Minibinder design against a Chitinophaga HEAT repeat protein

A phenylalanine stands out on one helix of the target, a HEAT repeat protein from Chitinophaga, shown here as what may be a single domain. Leucines, an isoleucine and a valine lie nearby, bordered by polar residues. All structures and outcomes below are computed predictions, with no affinity measurements behind them.

Target: MKTELYHALKGINAENLSEENKEELLRFFVVAEDHTIRNQIAFILSDVKYNRAIPFIIEKINDKKLAHHNGSLVYALENLDVKDSFIEVVNMVCEMEYEPRYQAYEILRKYAPEISEEVREKALAILEVRRILLEITATDKGPDSALDFVEHSIELIKGQQNEGTFI

Starting binder: SLEEEMRALVELVRSGDADALEEALEILGLDAEGEFEPEEGEAPADYRERIAAKLEYLFDAFLKFLNSYRRNQ

In silico complex, binder last:
């Protein structure tokens, strides 16, 4: 049965989804408990740029019961307009394993030029607290470590002042 | 039809079919050791009804989408 559900989802032509279909598919996403099925739904909603899915996808990313099974959902955010969820993506960089952390960082790179000064200040505050904690607690501080990504995120966000304009 | 197969699976879970119960837990992603066990003092039929109800709710959400999508093609 699960294979049949998955194949039915793979057979959906994203170009043929009505707005009603997208909302119905989002409600199925919320109740889907299998990680493979949930991920496939999220990828379909991302492909059609259904931005209403963003808070629901982020909720599953942040769900501690799904830890180690929810990293692929960060990739589903790639095609969605997550500018207004920038802080939530900063938290993904701080807290997730290498592969979803890398994808979350790429999302920060995309939206860092577009954030307000208020969002920038909040993001830097979160990242600086995390940096201090990792300096004390992390055993791995080398390339691609959690500390390395936090430091790169700080530099990325600080580097967004006056995009190539000098006074 | 897929809908008839889904309904049949839900009824098999309710009736106590062991293979259907295992399949239901797998579909629900609840088949890991120690996941979704009977509660203390729960009758076996009540446990099966909890699983069947979860499965039915999942299938209803999926079929609502699928029937709407196919109708719009």
């Amino acid at each position: 049965m699960k294979t049949e559900l998955y194949h039915a989802l793979k057979g959906i032509n994203a170009e043929n989804l009505s707005e009603e279909n997208k909302e119905e598919l989002l409600r199925f996403f919320v109740v889907a408990e299998d990680h493979t099925i949930r991920n496939q739904i999220a990828f379909i909603l991302s492909d059609v740029k259904y931005n209403r899915a963003i808070p629901f996808i982020i909720e599953k990313i942040n769900d501690k019961k799904l830890a180690h099974h929810n990293g692929s959902l960060v990739y589903a955010l790639e095609n969605l307009d997550v500018k207004d969820s920038f802080i939530e993506v900063v938290n993904m960089v701080c807290e997730m394993e290498y592969e979803p952390r890398y994808q979350a960082y790429e999302i920060l790179r995309k939206y860092a030029p577009e954030i307000s000064e208020e969002v920038r200040e909040k993001a830097l505050a979160i990242l600086e607290v995390r940096r201090i904690l990792l300096e004390i607690t992390a055993t791995d501080k080398g390339p691609d470590s959690a500390l390395d990504f936090v430091e790169h995120s700080i530099e990325l966000i600080k580097g967004q002042q006056n995009e190539g304009t000098f006074i | 039809s897929l809908e008839e197969e889904m309904r049949a699976l839900v009824e098999l879970v309710r009736s106590g079919d062991a293979d259907a119960l295992e399949e239901a837990l797998e579909i629900l992603g609840l088949d890991a050791e120690g996941e979704f066990e009977p509660e203390e003092g729960e009758a076996p039929a009540d446990y099966r009804e909890r699983i069947a109800a979860k499965l039915e709710y999942l299938f209803d959400a999926f079929l609502k989408f699928l029937n709407s999508y196919r109708r719009n093609q």

The 73-residue binder lays its third helix along target F28 and its neighbors, while its first two helices meet the target's N-terminus. Each step is compared with the parent, the best design so far. Mutations always refer to the binder.

Step 1. K54T replaces a helix 3 lysine that forms a salt bridge with target E33. The mutation is expected to hurt. T54 makes no lasting contact, probably because a short, neutral side chain can neither reach the glutamate nor balance its charge. K54 stays.

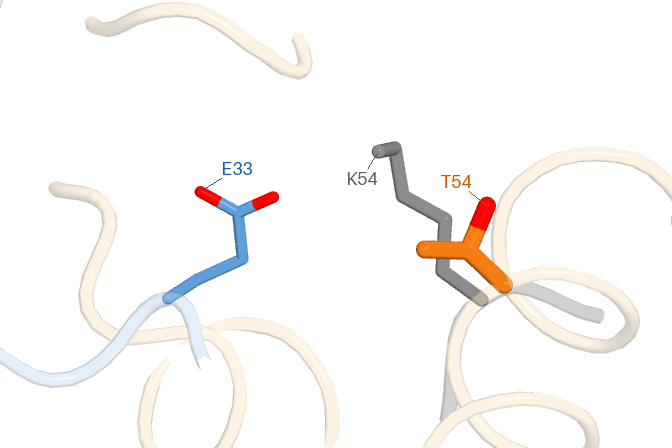
K54T beside target E33, with the old side chain gray, the new one orange and target residues blue. Only one of the repeated predictions is pictured each time, with dashes for its possible hydrogen bonds; the discussion ignores those that don't recur across predictions.

Step 2. Y57F removes the hydroxyl from a helix 3 ring resting on target V31. Little change is expected. F57 keeps that contact, suggesting that the hydroxyl adds little in this design. The parent is retained.

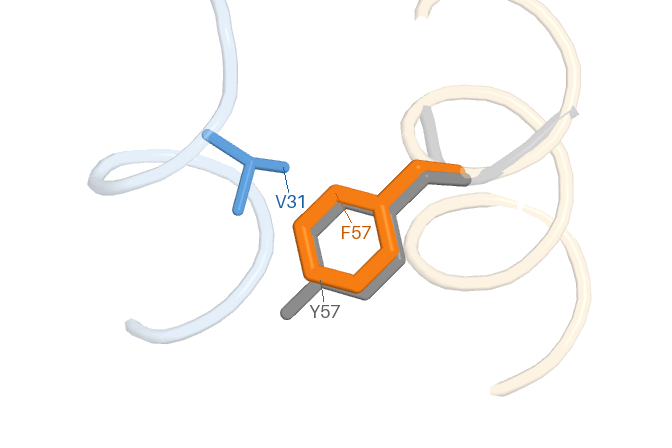
Y57F and target V31.

Step 3. Y69S shrinks a helix 3 tyrosine that lies against target I12, N16, L17 and N21 and hydrogen-bonds to the N13 backbone. This is expected to hurt badly. The variant cannot be placed reliably on the target. Serine keeps a hydroxyl, but presumably lacks both the ring's packing surface and its reach. Y69 stays.

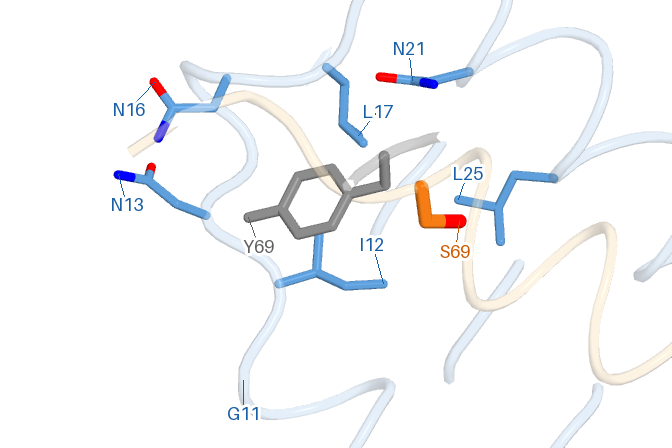
Y69S overlaid on the parent's pose, near target I12, N13, N16, L17 and N21.

Step 4. L58V shortens a helix 3 leucine touching target F28, V31 and A32. The mutation is expected to help, and the variant becomes the parent. V58 touches only V31, while binder K54 now also packs against target E33 and binder E35 approaches that same acid. These contacts do not readily explain the gain, though a smaller side chain may let the helix settle more comfortably.

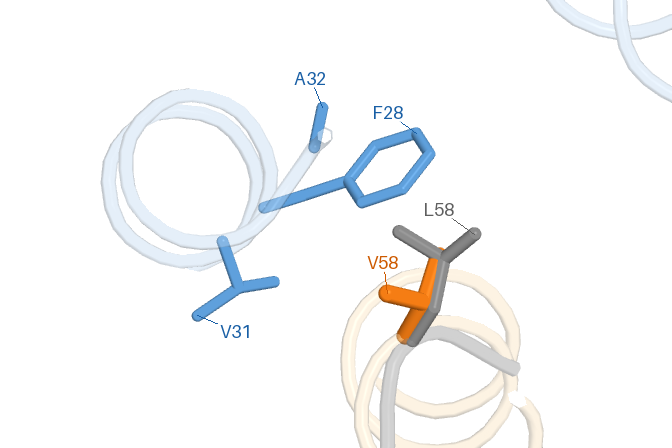
L58V with target F28, V31 and A32.

Step 5. F62P changes a helix 3 phenylalanine nestled among target L5, A8, L9 and F28. It is expected to hurt. P62 reaches only F28, and binder K54 loses its salt bridge to target E33. Proline likely leaves the hydrophobic patch underfilled, and it lacks the backbone NH that helical hydrogen bonding uses. F62 stays.

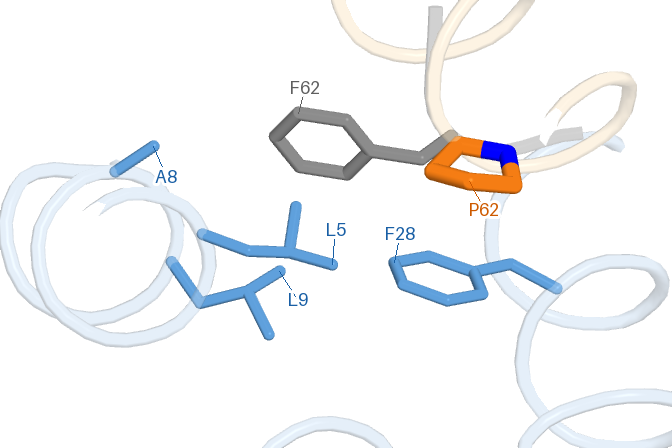
F62P with target L5, A8, L9 and F28.

Step 6. A61D, F62W and F65Y alter helix 3 together. A61 touches target F28, F62 covers L5, A8, L9 and F28, and F65 sits among I12, L17, N21, E24 and L25. The combination is expected to hurt severely and is dropped. No dependable pose emerges. Extra charge and bulk may clash with this largely nonpolar surface, but the three effects cannot be separated here.

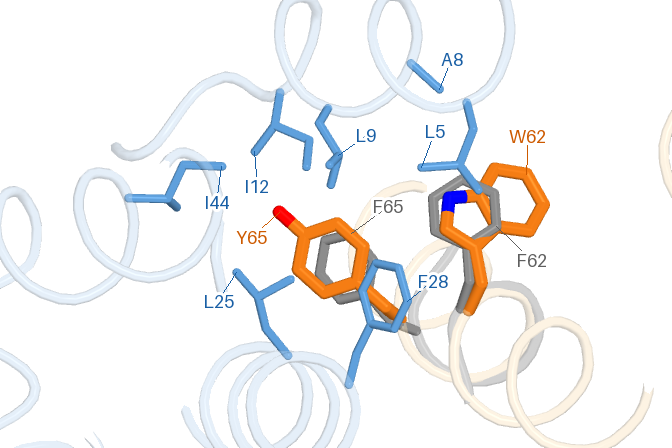
F62W and F65Y overlaid on the parent's pose, near target L5, A8, I12, L25 and F28.

Step 7. M6Q swaps a helix 1 methionine that contacts target M1. The change is expected to hurt. Q6 still touches M1, but binder F62 loses target L9, even as binder L28 gains a backbone hydrogen bond with target D34. A polar amide may be a poorer partner for the target's methionine. M6 stays.

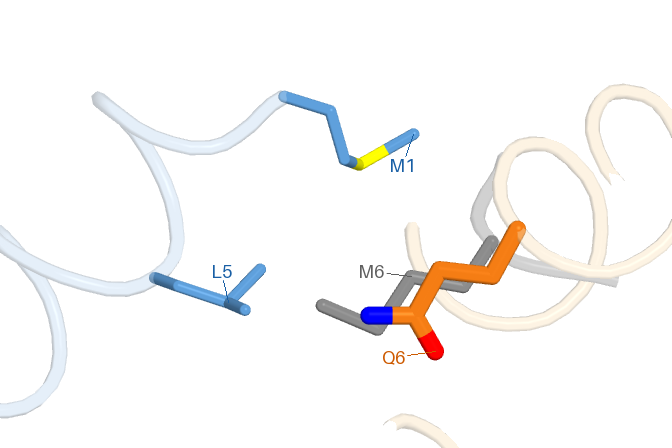
M6Q with target M1 and L5.

Step 8. F36N, Y57E and A61Q come as a set. Loop residue F36 leans on target E33, Y57 touches V31 and hydrogen-bonds to R27, and A61 touches F28. Together they are expected to help, and all three pass into the new parent. N36 has no stable contact, E57 keeps V31, and Q61 spans R27, F28 and V31. Binder L28 gains the backbone bond with target D34, and binder E35 no longer crowds target E33. Broader coverage and less charge repulsion could both contribute, though no single mutation can be credited.

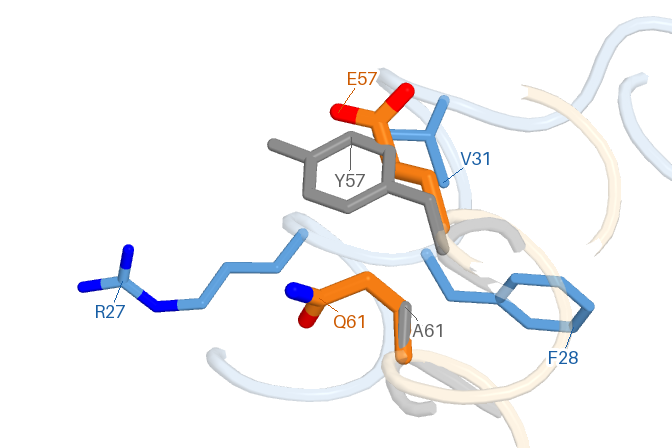
A61Q and Y57E with target R27, F28 and V31.

Step 9. M6Y puts a ring in place of the methionine, which in this parent touches target M1 and L5. This is expected to hurt a great deal. Y6 keeps both partners, and binder L28 loses its packing on target E33, which seems too little to explain the drop. Given step 7, the spot may prefer a side chain that is both flexible and nonpolar. The parent is unchanged.

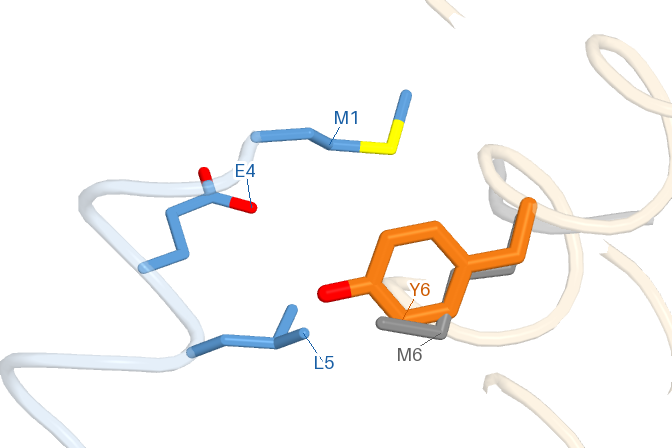
M6Y with target M1, E4 and L5.

Step 10. F62W, now alone, enlarges the ring lying on target L5, A8 and F28. It is expected to hurt sharply. W62 keeps L5 and F28 but loses A8, and binder M6 slips off target L5. With proline also faring poorly, the space appears suited to phenylalanine, and the larger indole may push neighboring contacts apart. F62 stays.

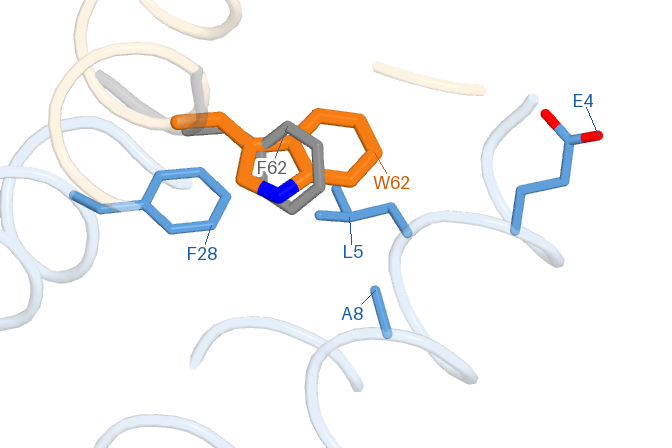
F62W with target L5, A8 and F28.

Step 11. L28H, F65I and Q73S affect three regions. Binder L28, on helix 2, touches target E33 and shares a backbone bond with D34. F65 occupies the patch around target I12 and L25, and terminal Q73 packs against and hydrogen-bonds to N16. The set is expected to hurt greatly and is discarded. Its placement is uncertain, and any of the three mutations could be responsible.

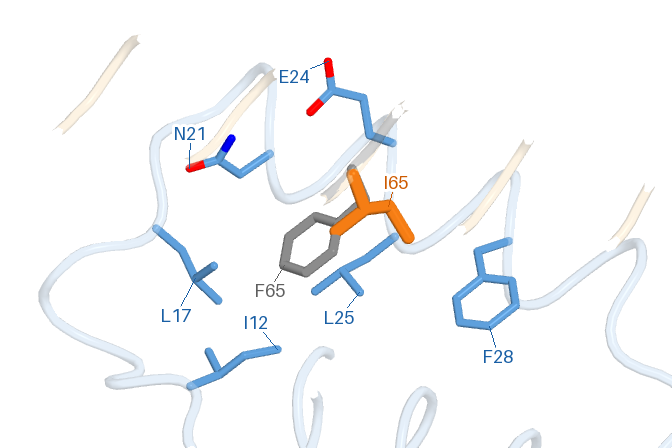
F65I overlaid on the parent's pose, near target I12, L17, N21, E24 and L25.

Step 12. E26Q, F65V and Q73M change a helix 2 residue with a backbone hydrogen bond to target K2, the ring beside I12 and L25, and the partner of N16. These too are expected to hurt badly, so the parent stands. Again there is no reliable pose. Valine may be too small to replace the ring, but this variant does not isolate it.

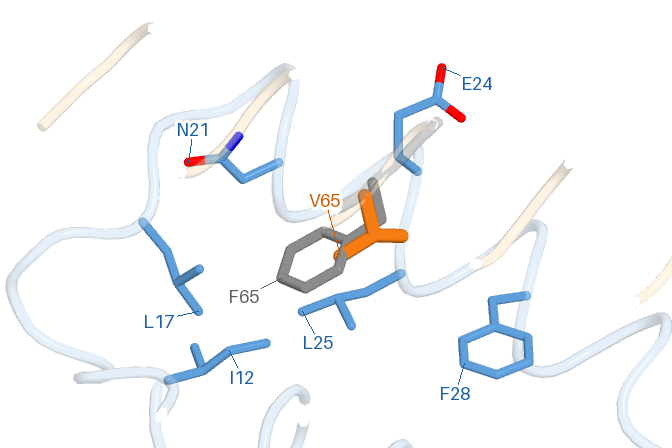
F65V with target I12, L17, N21, E24 and L25.

Step 13. I27V, G29A and L55I each add, remove or move a methyl group. I27 touches target M1 and K2, G29 grazes D34, and L55 has no regular target partner. The expected effect is about neutral. V27 keeps both contacts, A29 rests on D34, and binder E35 pairs with target K65. The added peripheral contacts seem to bring no net benefit, and the parent is kept.

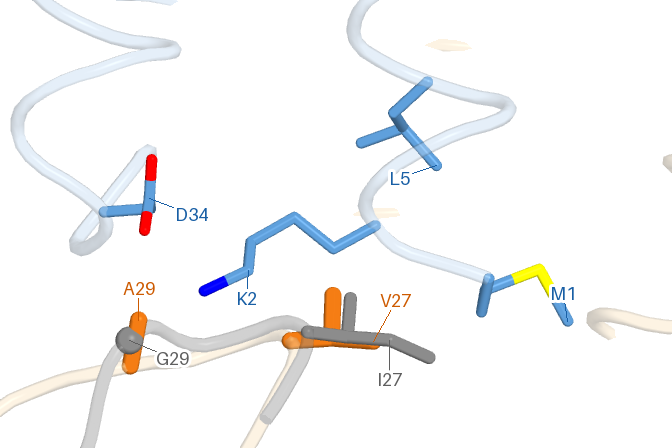
I27V and G29A with target M1, K2 and D34.

Step 14. E26K reverses the charge of the residue whose backbone bonds to target K2. It is expected to make little difference. K26 preserves the bond, plausibly because a backbone interaction depends little on the side chain. E26 is retained.

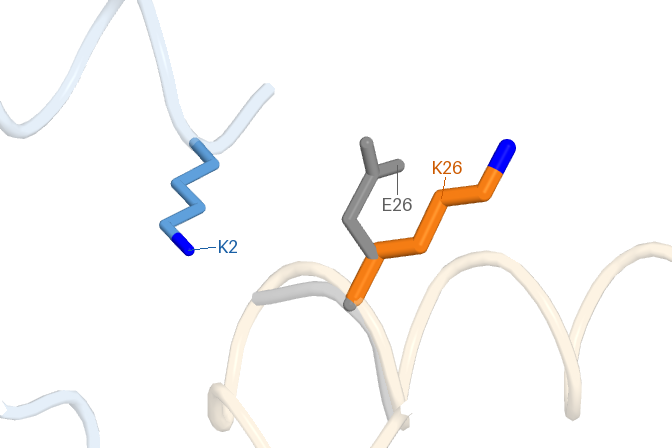
E26K and target K2.

Step 15. K64N replaces a helix 3 lysine lying against target E24. No real change is expected. N64 only brushes E24, so this contact appears dispensable despite the opposite charges of the original pair. The parent keeps K64.

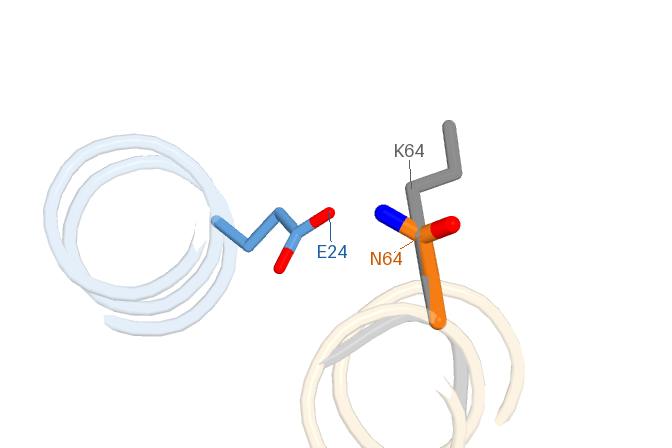
K64N and target E24.

Step 16. F65L alone replaces the ring that contacts target I12, L17, N21, E24 and L25. The mutation is expected to hurt severely. L65 holds the last three but loses I12 and L17, and binder Q73 stops packing on target N16. Hydrophobicity alone seems insufficient, as leucine lacks the reach to span this patch. F65 stays.

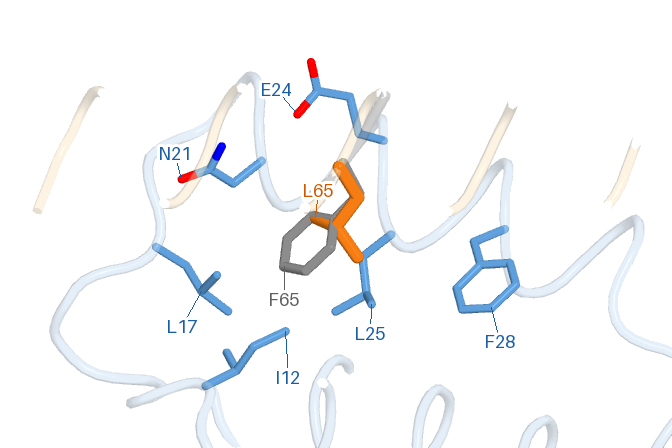
F65L with target I12, L17, N21, E24 and L25.

Step 17. E57Y, F65D and N72S change a glutamate on target V31, the ring beside I12 and L25, and an asparagine lightly touching S18 and N21. The trio is expected to hurt heavily and is dropped. The binder adopts a different pose, with D65 grazing target I132 and I136 and neither Y57 nor S72 holding a contact. An acid would suit the original hydrophobic patch and nearby target E24 poorly, though its role is not isolated.

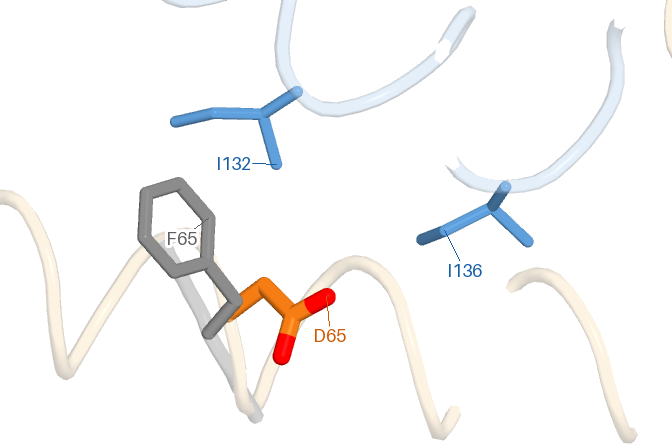
F65D near target I132 and I136, with the parent overlaid on the variant's pose.

Step 18. M6W, V58L and F65Y enlarge the residues that touch, respectively, target M1 and L5, V31, and the patch around I12 and L25. Together they are expected to hurt badly. No convincing pose is found. Crowding is plausible, and V58L undoes an earlier gain, but tyrosine's own effect at 65 remains unknown. The parent stands.

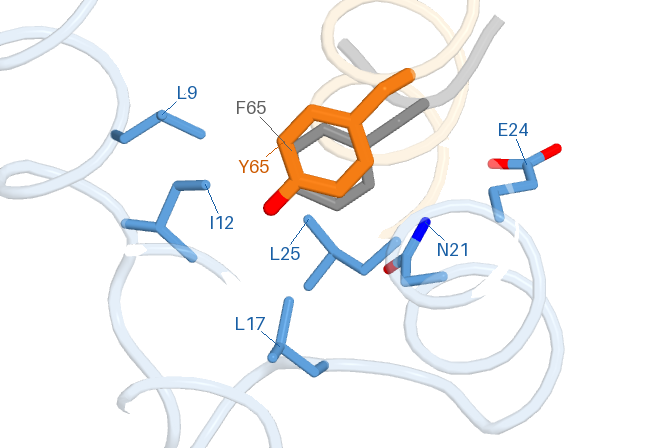
F65Y with target I12, L17, N21, E24 and L25.

The best design is the one from step 8, carrying F36N, Y57E, L58V and A61Q. It is predicted to bind far better than the start, with a confidently modelled interface.

Final binder: SLEEEMRALVELVRSGDADALEEALEILGLDAEGENEPEEGEAPADYRERIAAKLEEVFDQFLKFLNSYRRNQ

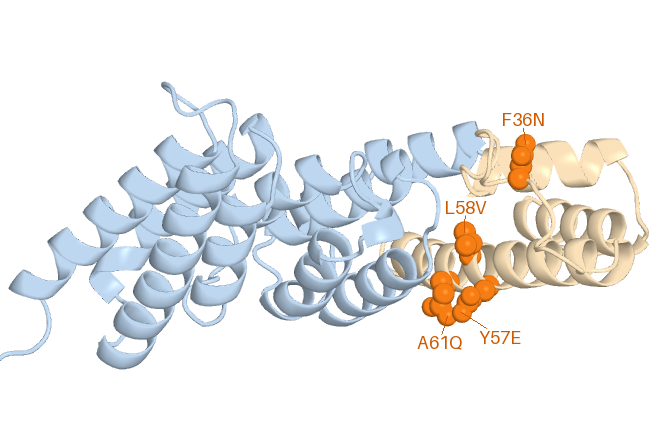
The final complex, with the target pale blue, the binder pale orange and side chains that differ from the start as orange spheres.

For this target, the predictions favor three aromatic anchors on binder helix 3. F62 covers target L5, A8 and F28, F65 reaches from I12 and L17 to L25, and Y69 combines packing with a hydrogen bond to the N13 backbone. Near target M1 and L5, they favor a flexible, nonpolar methionine at binder position 6. Beside target V31, they prefer valine to leucine at 58, along with E57 and Q61, which were tested only together with N36.

Binder positions 26 and 64 appear tolerant. The changes to avoid are shrinking any of the three anchors, tryptophan at 62, and glutamine or tyrosine at 6. Shortening K54 is also disfavored, at least where it pairs with target E33.